An arginine near the end of the target's chain gave this binding site its character: its long side chain offered a greasy stem and a charged tip, and two loops of the starting nanobody converged on it. The target was an NAD-binding protein from Microbacterium, possibly a single domain of it. Every structure and every effect on binding described here was computed rather than measured.

Target sequence: MEGLGPVLDALAAPGGVEVIGTDPADAQTVKLLSNLLWFGQVIAVTEALLLGRAMGLEPATLRALLATRAGSSVVLERDYEAVLRGDYMASFSLDRVIEQLATASALATELHVPFELSTLVEKTHRAAREAFGPIAGELLAARLLEERDGRALRA

Starting nanobody (VHH): QVQLQESGGGLVQAGGSLRLSCAASGTISGIIATGWYRQAPGKEREFVATIFRSGSIYYADSVKGRFTISRDNAKNTVYLQMNSLKPEDTAVYYCAVLPLYSFTFDYWGQGTQVTVSS

Modelled complex:
């Protein structure tokens, strides 16, 4: 199959110029990139909390401390509390997570954008999908990392 | 490094039961999850159930309440007890293992046929 160039060209077609401007096409791109960040931050926050626990820090306390610091994010500040309750959310299927990561990865390849970190993010979410099945659970990559560490972060 | 041997498949009438076994040998200590997957002719392989080294268990919605995954550590064997079988459960069933720090289920059994007749 050819790269994503033809797909991007179709989106940029003359009729699509208005679609690509500041409206639907731009909004879809921002949504994809926002989700890319979210998917990566789930993994990064999980690793930080697992490391902090291995160093003797209590995960809920560490999350709260980090939430006020420069490395904070909406994931760390708002969404990650679910993991600390043992709730891996259910509003977003793992298949949909993987579809978006694959789309971002294909665009990065076509446009020659460095993507090594996000490739590892995609692999981690794919491993979660294989381990837990095609169920809803956008935080299940965190659960997979907890299983690799040997103990859940929940209290 | 890990070898998997499935057994227990066969022909059974709808409503019946079968128990599948997945015996593992080789480097067992590096496995964090053992799963069951199935593939019917002309369909994609689908997740059935997984048991983690921690004891955590996950099921596909289509089998919850009917199938039970369990483990006998002394025999290095994972079981899938399948009750209330339906014709749509007909498939080749595979067991597979997820090694520590692998992104994929790297080792697969050869599969065992389960056929549920009405």

Residues are numbered sequentially along each chain, without an antibody numbering scheme. The arginine was the target's R148, in a site made mostly of helices. In the starting model it met the binder's I32 in CDR1 and L100 and S102 in CDR3. The binder's F52, in CDR2, lay against the target's A131, F132, L144 and E147, while F103 and F105 in CDR3 covered the helix running from the target's L120 to A131. Each design was made from the best design so far and compared with it.

The first design carried L98M in the binder's CDR3, and its predicted hold on the target was neither firmer nor looser. Leucine had only grazed the target's L144, whereas the longer, more flexible methionine rested on A131. The binder's I32 also reached the target's E147, and F103 reached A127. These added contacts brought no clear benefit, and the swap was not kept.

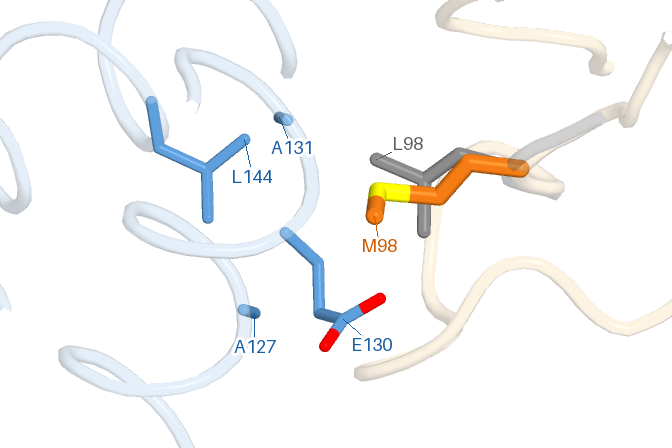
L98M is shown near the target's A127, E130, A131 and L144, with the old side chain in gray, the new one in orange and target residues in blue. The close-ups each come from a single predicted structure, whose polar contacts are dashed; the text goes by what most predictions agree on, which may be fewer bonds.

The binder was next changed by L100I, also in CDR3, with no net effect on predicted binding. Leucine had leaned on the target's R148, but isoleucine, which branches closer to the backbone, hardly reached it. That side-chain contact therefore seemed to contribute little.

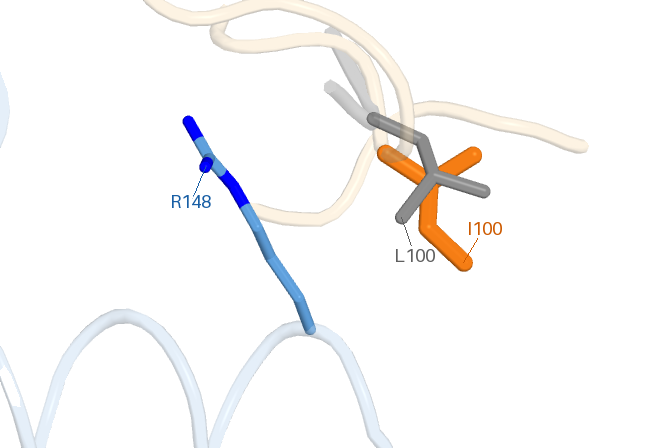
L100I is shown beside the target's R148.

Swapping S102G in CDR3 left computed binding as it was. Serine had hydrogen-bonded to the target's R148 through its backbone, and glycine did the same, which probably explains why the side chain was dispensable. The binder's L100 lost its contact with R148 and F103 lost T124, at no evident cost.

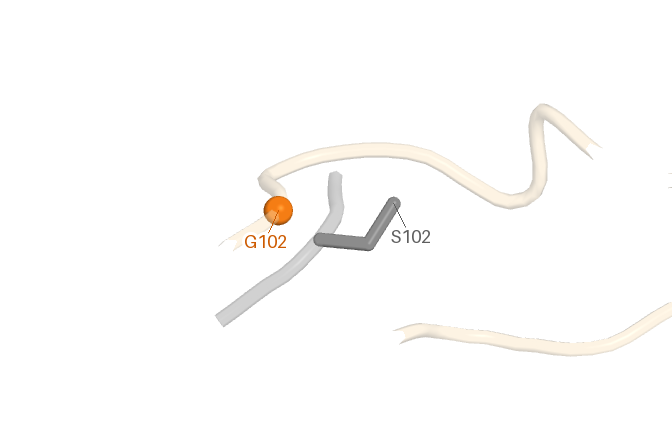
S102G is shown with no target residue close enough to be drawn.

With F103Y, the modelled grip was about equal to that of the best design so far. Both rings lay across the target's L120, K123 and T124, and the binder's T50 gained a nonpolar contact with A131. Tyrosine's hydroxyl was apparently accommodated without finding useful work.

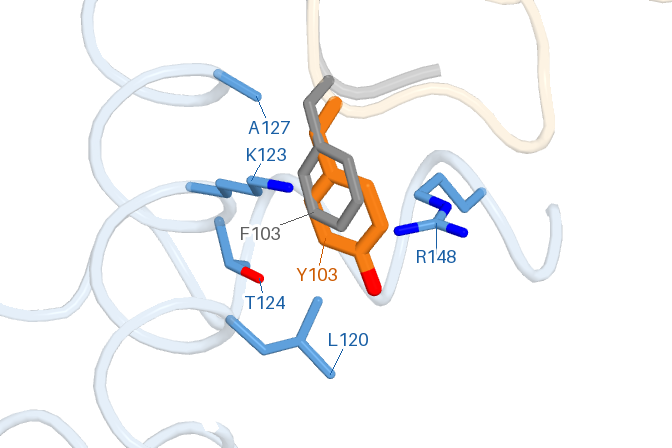
F103Y is shown with the target's L120, K123, T124, A127 and R148.

The CDR3 swap F105W impaired predicted binding. Phenylalanine had rested against the target's E130 and A131, and tryptophan kept both contacts while adding a hydrogen bond to the E130 backbone. The contacts alone did not explain the loss. The larger ring may have fitted awkwardly, and a new hydrogen bond gains little when it merely replaces one to water.

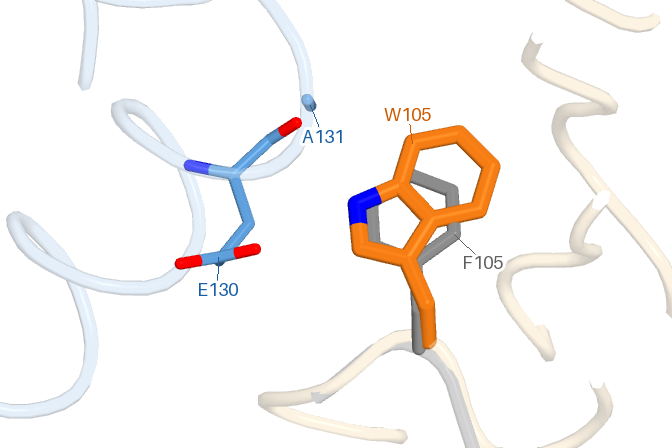
F105W is shown against the target's E130 and A131.

At the same position, F105L left expected binding unchanged. The smaller leucine still touched the target's E130 but gave up A131, suggesting that a nonpolar side chain could serve here without an aromatic ring. Phenylalanine stayed, since the swap offered no gain.

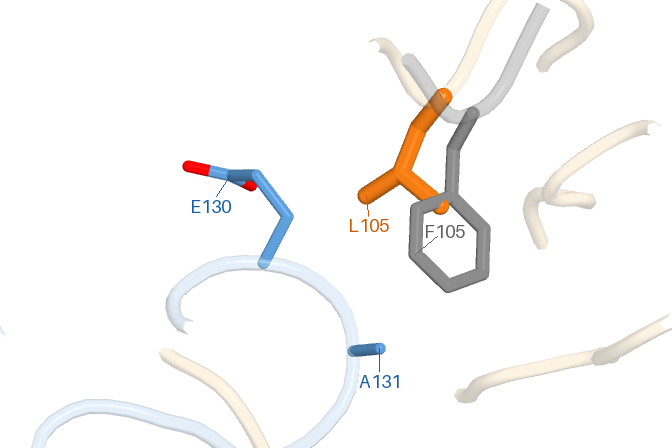
F105L is shown against the target's E130 and A131.

The L100Q design was predicted to hold the target no more and no less firmly. Leucine's nonpolar contact with the target's R148 gave way to a hydrogen bond from glutamine to that residue's backbone. The two interactions may have been worth about the same, or both worth little. The starting sequence remained the best design so far.

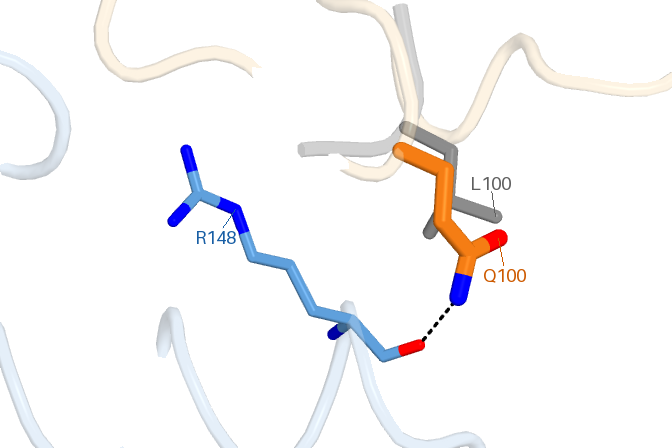
L100Q is shown beside the target's R148.

In CDR1, the binder was changed by I32L, and predicted binding was enhanced. Isoleucine had touched the target's R148, while leucine lay against both E147 and R148. Although these two residues are charged, their carbon stems can support a nonpolar partner. Moving the branch one carbon outward probably improved the fit to those stems. Simply reaching E147 was unlikely to be the whole reason, since isoleucine had done so in the L98M design without benefit. The swap was carried forward, making this the best design so far.

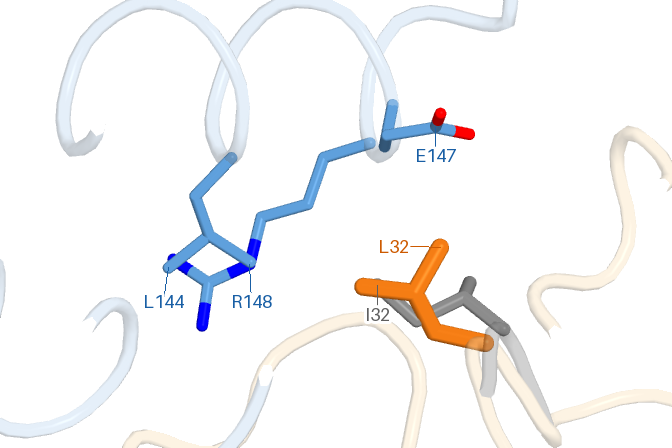
I32L is shown with the target's L144, E147 and R148.

Tried with L32 in place, L98M left modelled binding where it stood. Leucine had brushed the target's A131 and L144, and methionine settled on A127 instead. Elsewhere, the binder's L32 picked up L144 as F52 lost it, and its R53 formed a hydrogen bond to the backbone of the target's R148. The contacts were redistributed without an overall advantage.

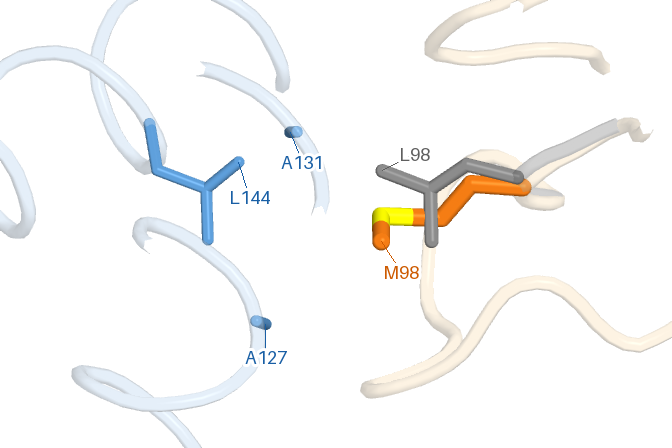
L98M is shown with the target's A127, A131 and L144.

The CDR2 swap I57T gave a computed hold that matched the best design so far. Neither isoleucine nor the smaller, more polar threonine made lasting contact with the target, so there was probably little to gain or lose. The binder's L32 did reach the target's L144, but the swap was not kept.

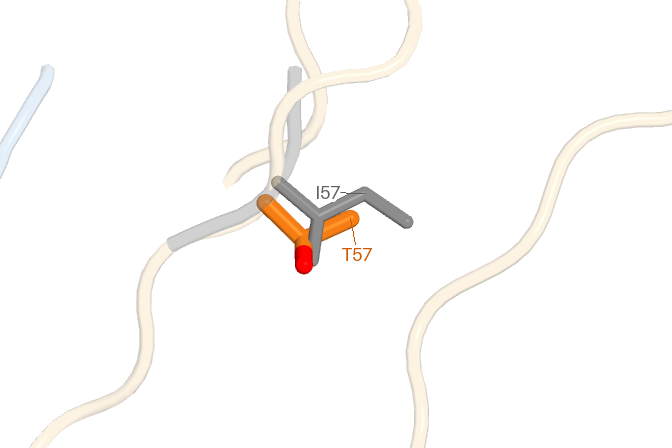
I57T is shown with no target residue near enough to appear.

Introducing F105L alongside L32 had no net effect on predicted binding. As before, leucine retained the target's E130 and let go of A131. The repeat supported the view that this position did not depend on touching A131.

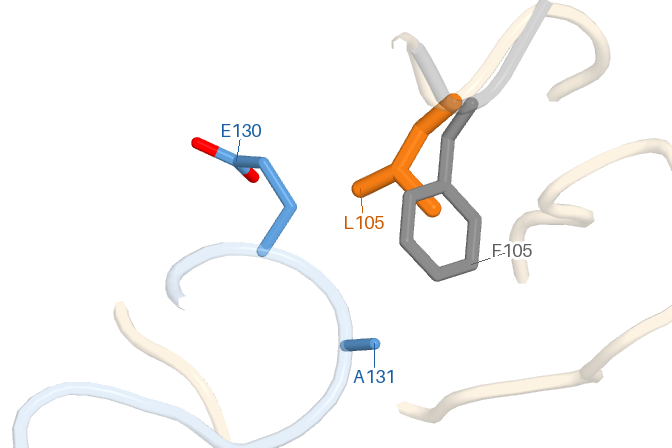
F105L is shown next to the target's E130 and A131.

In the same background, F103Y neither strengthened nor weakened expected binding. Tyrosine covered the target's L120, K123 and T124, just as phenylalanine had. The ring common to both residues seemed to supply what this stretch of helix needed.

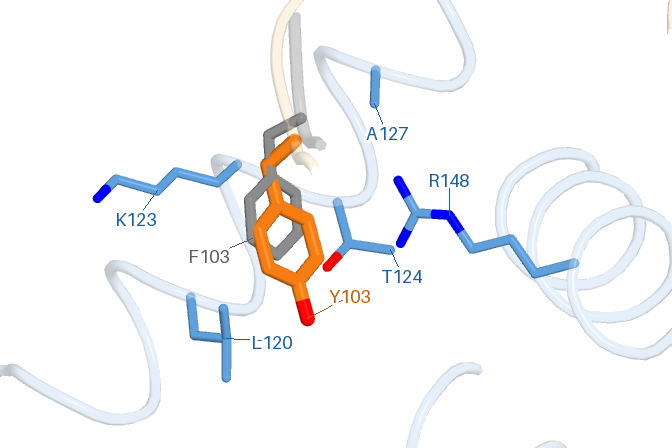
F103Y is shown among the target's L120, K123, T124, A127 and R148.

Judged against the best design so far, L32F had a far looser predicted hold. Leucine had fitted against the target's E147 and R148, but with phenylalanine the complex could not be modelled reliably, so there were no new contacts to interpret. A plausible reading was that the space suited a branched aliphatic side chain and could not take a larger, rigid ring. L32 was retained.

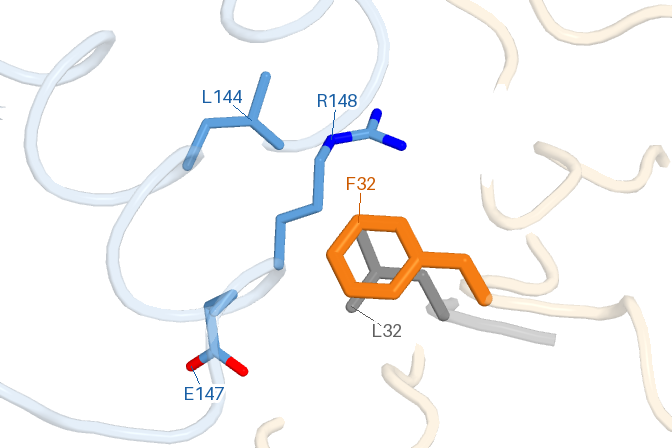
L32F is shown with the target's L144, E147 and R148.

The binder was then changed by F105H, which impaired computed binding. Histidine kept phenylalanine's contact with the target's E130 and lost A131. Leucine had shown that same pattern harmlessly, so the missing contact did not account for the result. More likely, histidine's polar ring was costly to pull away from water at a spot that preferred a nonpolar group.

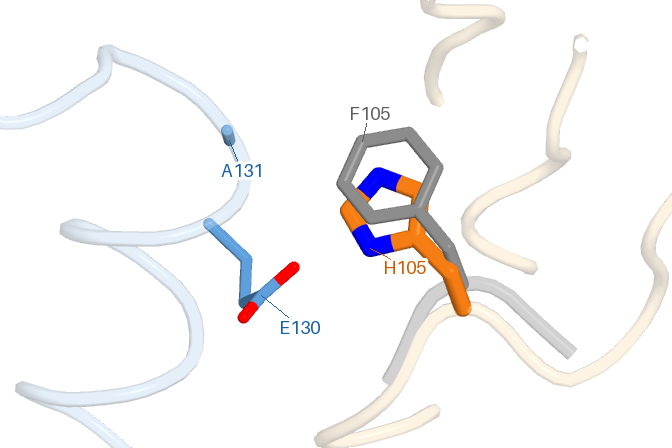
F105H is shown near the target's E130 and A131.

Putting proline there, in F105P, weakened predicted binding. It too touched only the target's E130, and the binder's F52 lost its contact with L144. Proline is short, restricts the backbone and lacks an amide hydrogen, so it may have disturbed CDR3 as well as covering less surface. Together, these swaps suggested that position 105 wanted a medium-to-large nonpolar side chain, smaller than tryptophan, on an ordinary backbone.

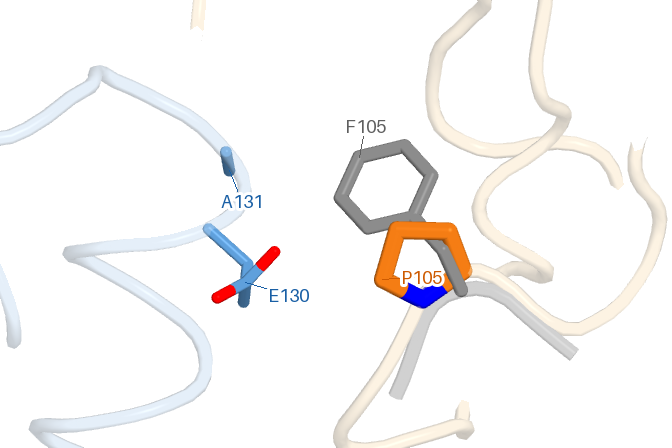
F105P is shown near the target's E130 and A131.

The F52Y design, altered in CDR2, was predicted to grip the target far more loosely. Phenylalanine had nestled among the target's A131, F132, L144 and E147, whereas the tyrosine variant yielded no trustworthy binding arrangement. In such an enclosed, largely nonpolar spot, the added hydroxyl may have clashed or been buried without a partner. The same chemical change had been harmless at the binder's position 103, which shows how much the surroundings matter.

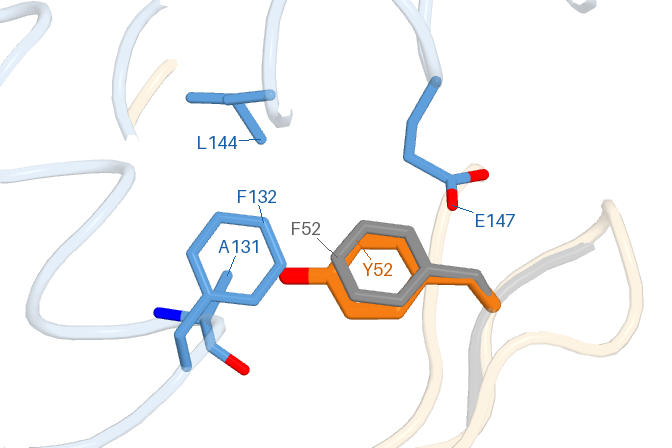
F52Y is laid onto the earlier design's pose, with the target's A131, F132, L144 and E147.

The CDR1 swap A33V enhanced predicted binding. Alanine had made no lasting contact with the target, and valine's two extra methyl groups brought it against the target's A131. Because that alanine is small, it plausibly left a gap that a compact nonpolar side chain could fill. Other new contacts with A131 had brought no gain, so fit at this particular spot probably mattered. V33 joined L32 in the best design so far.

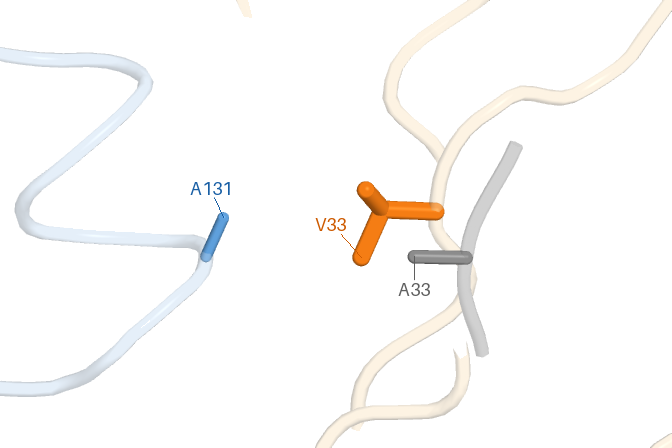
A33V is shown beside the target's A131.

With L32 and V33 in place, L100I left modelled binding as it was. Leucine had both leaned on the target's R148 and hydrogen-bonded to it through its own backbone. Isoleucine kept only the hydrogen bond, again suggesting that the side chain mattered little, and the swap was not kept.

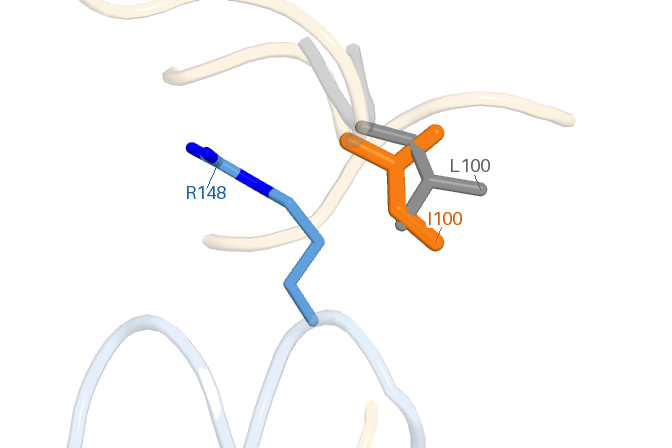
L100I is shown next to the target's R148.

The best design overall carried just I32L and A33V, both in CDR1. It was predicted to bind far better than the starting nanobody, and its interface was modelled with confidence.

Final sequence: QVQLQESGGGLVQAGGSLRLSCAASGTISGILVTGWYRQAPGKEREFVATIFRSGSIYYADSVKGRFTISRDNAKNTVYLQMNSLKPEDTAVYYCAVLPLYSFTFDYWGQGTQVTVSS

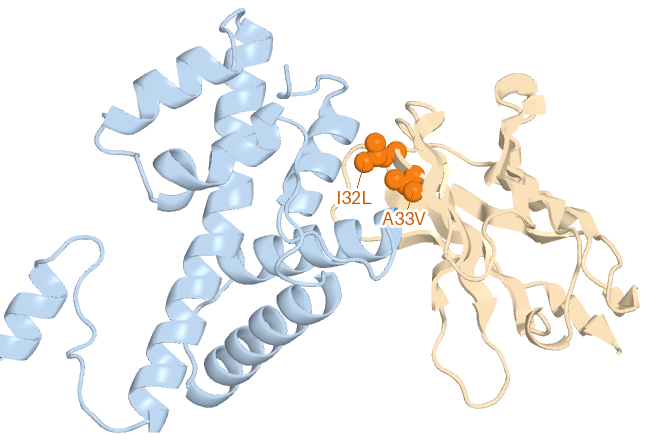
The whole final complex is shown with the target in pale blue, the binder in pale orange and the side chains that differ from the start as orange spheres.

For this target, the predictions favored closely fitted nonpolar side chains at the binder's positions 32, 33 and 52: leucine against the target's E147 and R148, valine against A131, and phenylalanine among A131, F132, L144 and E147. Along the target's helix from L120 to A131, they accepted phenylalanine or tyrosine at binder position 103 and phenylalanine or leucine at 105. Binder positions 57, 98, 100 and 102 tolerated the swaps tried, with 100 and 102 holding the target's R148 through backbone hydrogen bonds.

Other parts of the modelled interface were never varied, so their preferences remained untested. The binder's Y37 and T50 hydrogen-bonded to the backbone of the target's E130 and A131 respectively, and S54 and S56 to E147. Its F47 and Y58 covered the target's F132, with F47 extending over G133 and P134.

The predictions argued most strongly against phenylalanine at binder position 32 and tyrosine at 52, and also against tryptophan, histidine or proline at 105. They favored small gains in nonpolar fit over added bulk or extra hydrogen bonds for their own sake.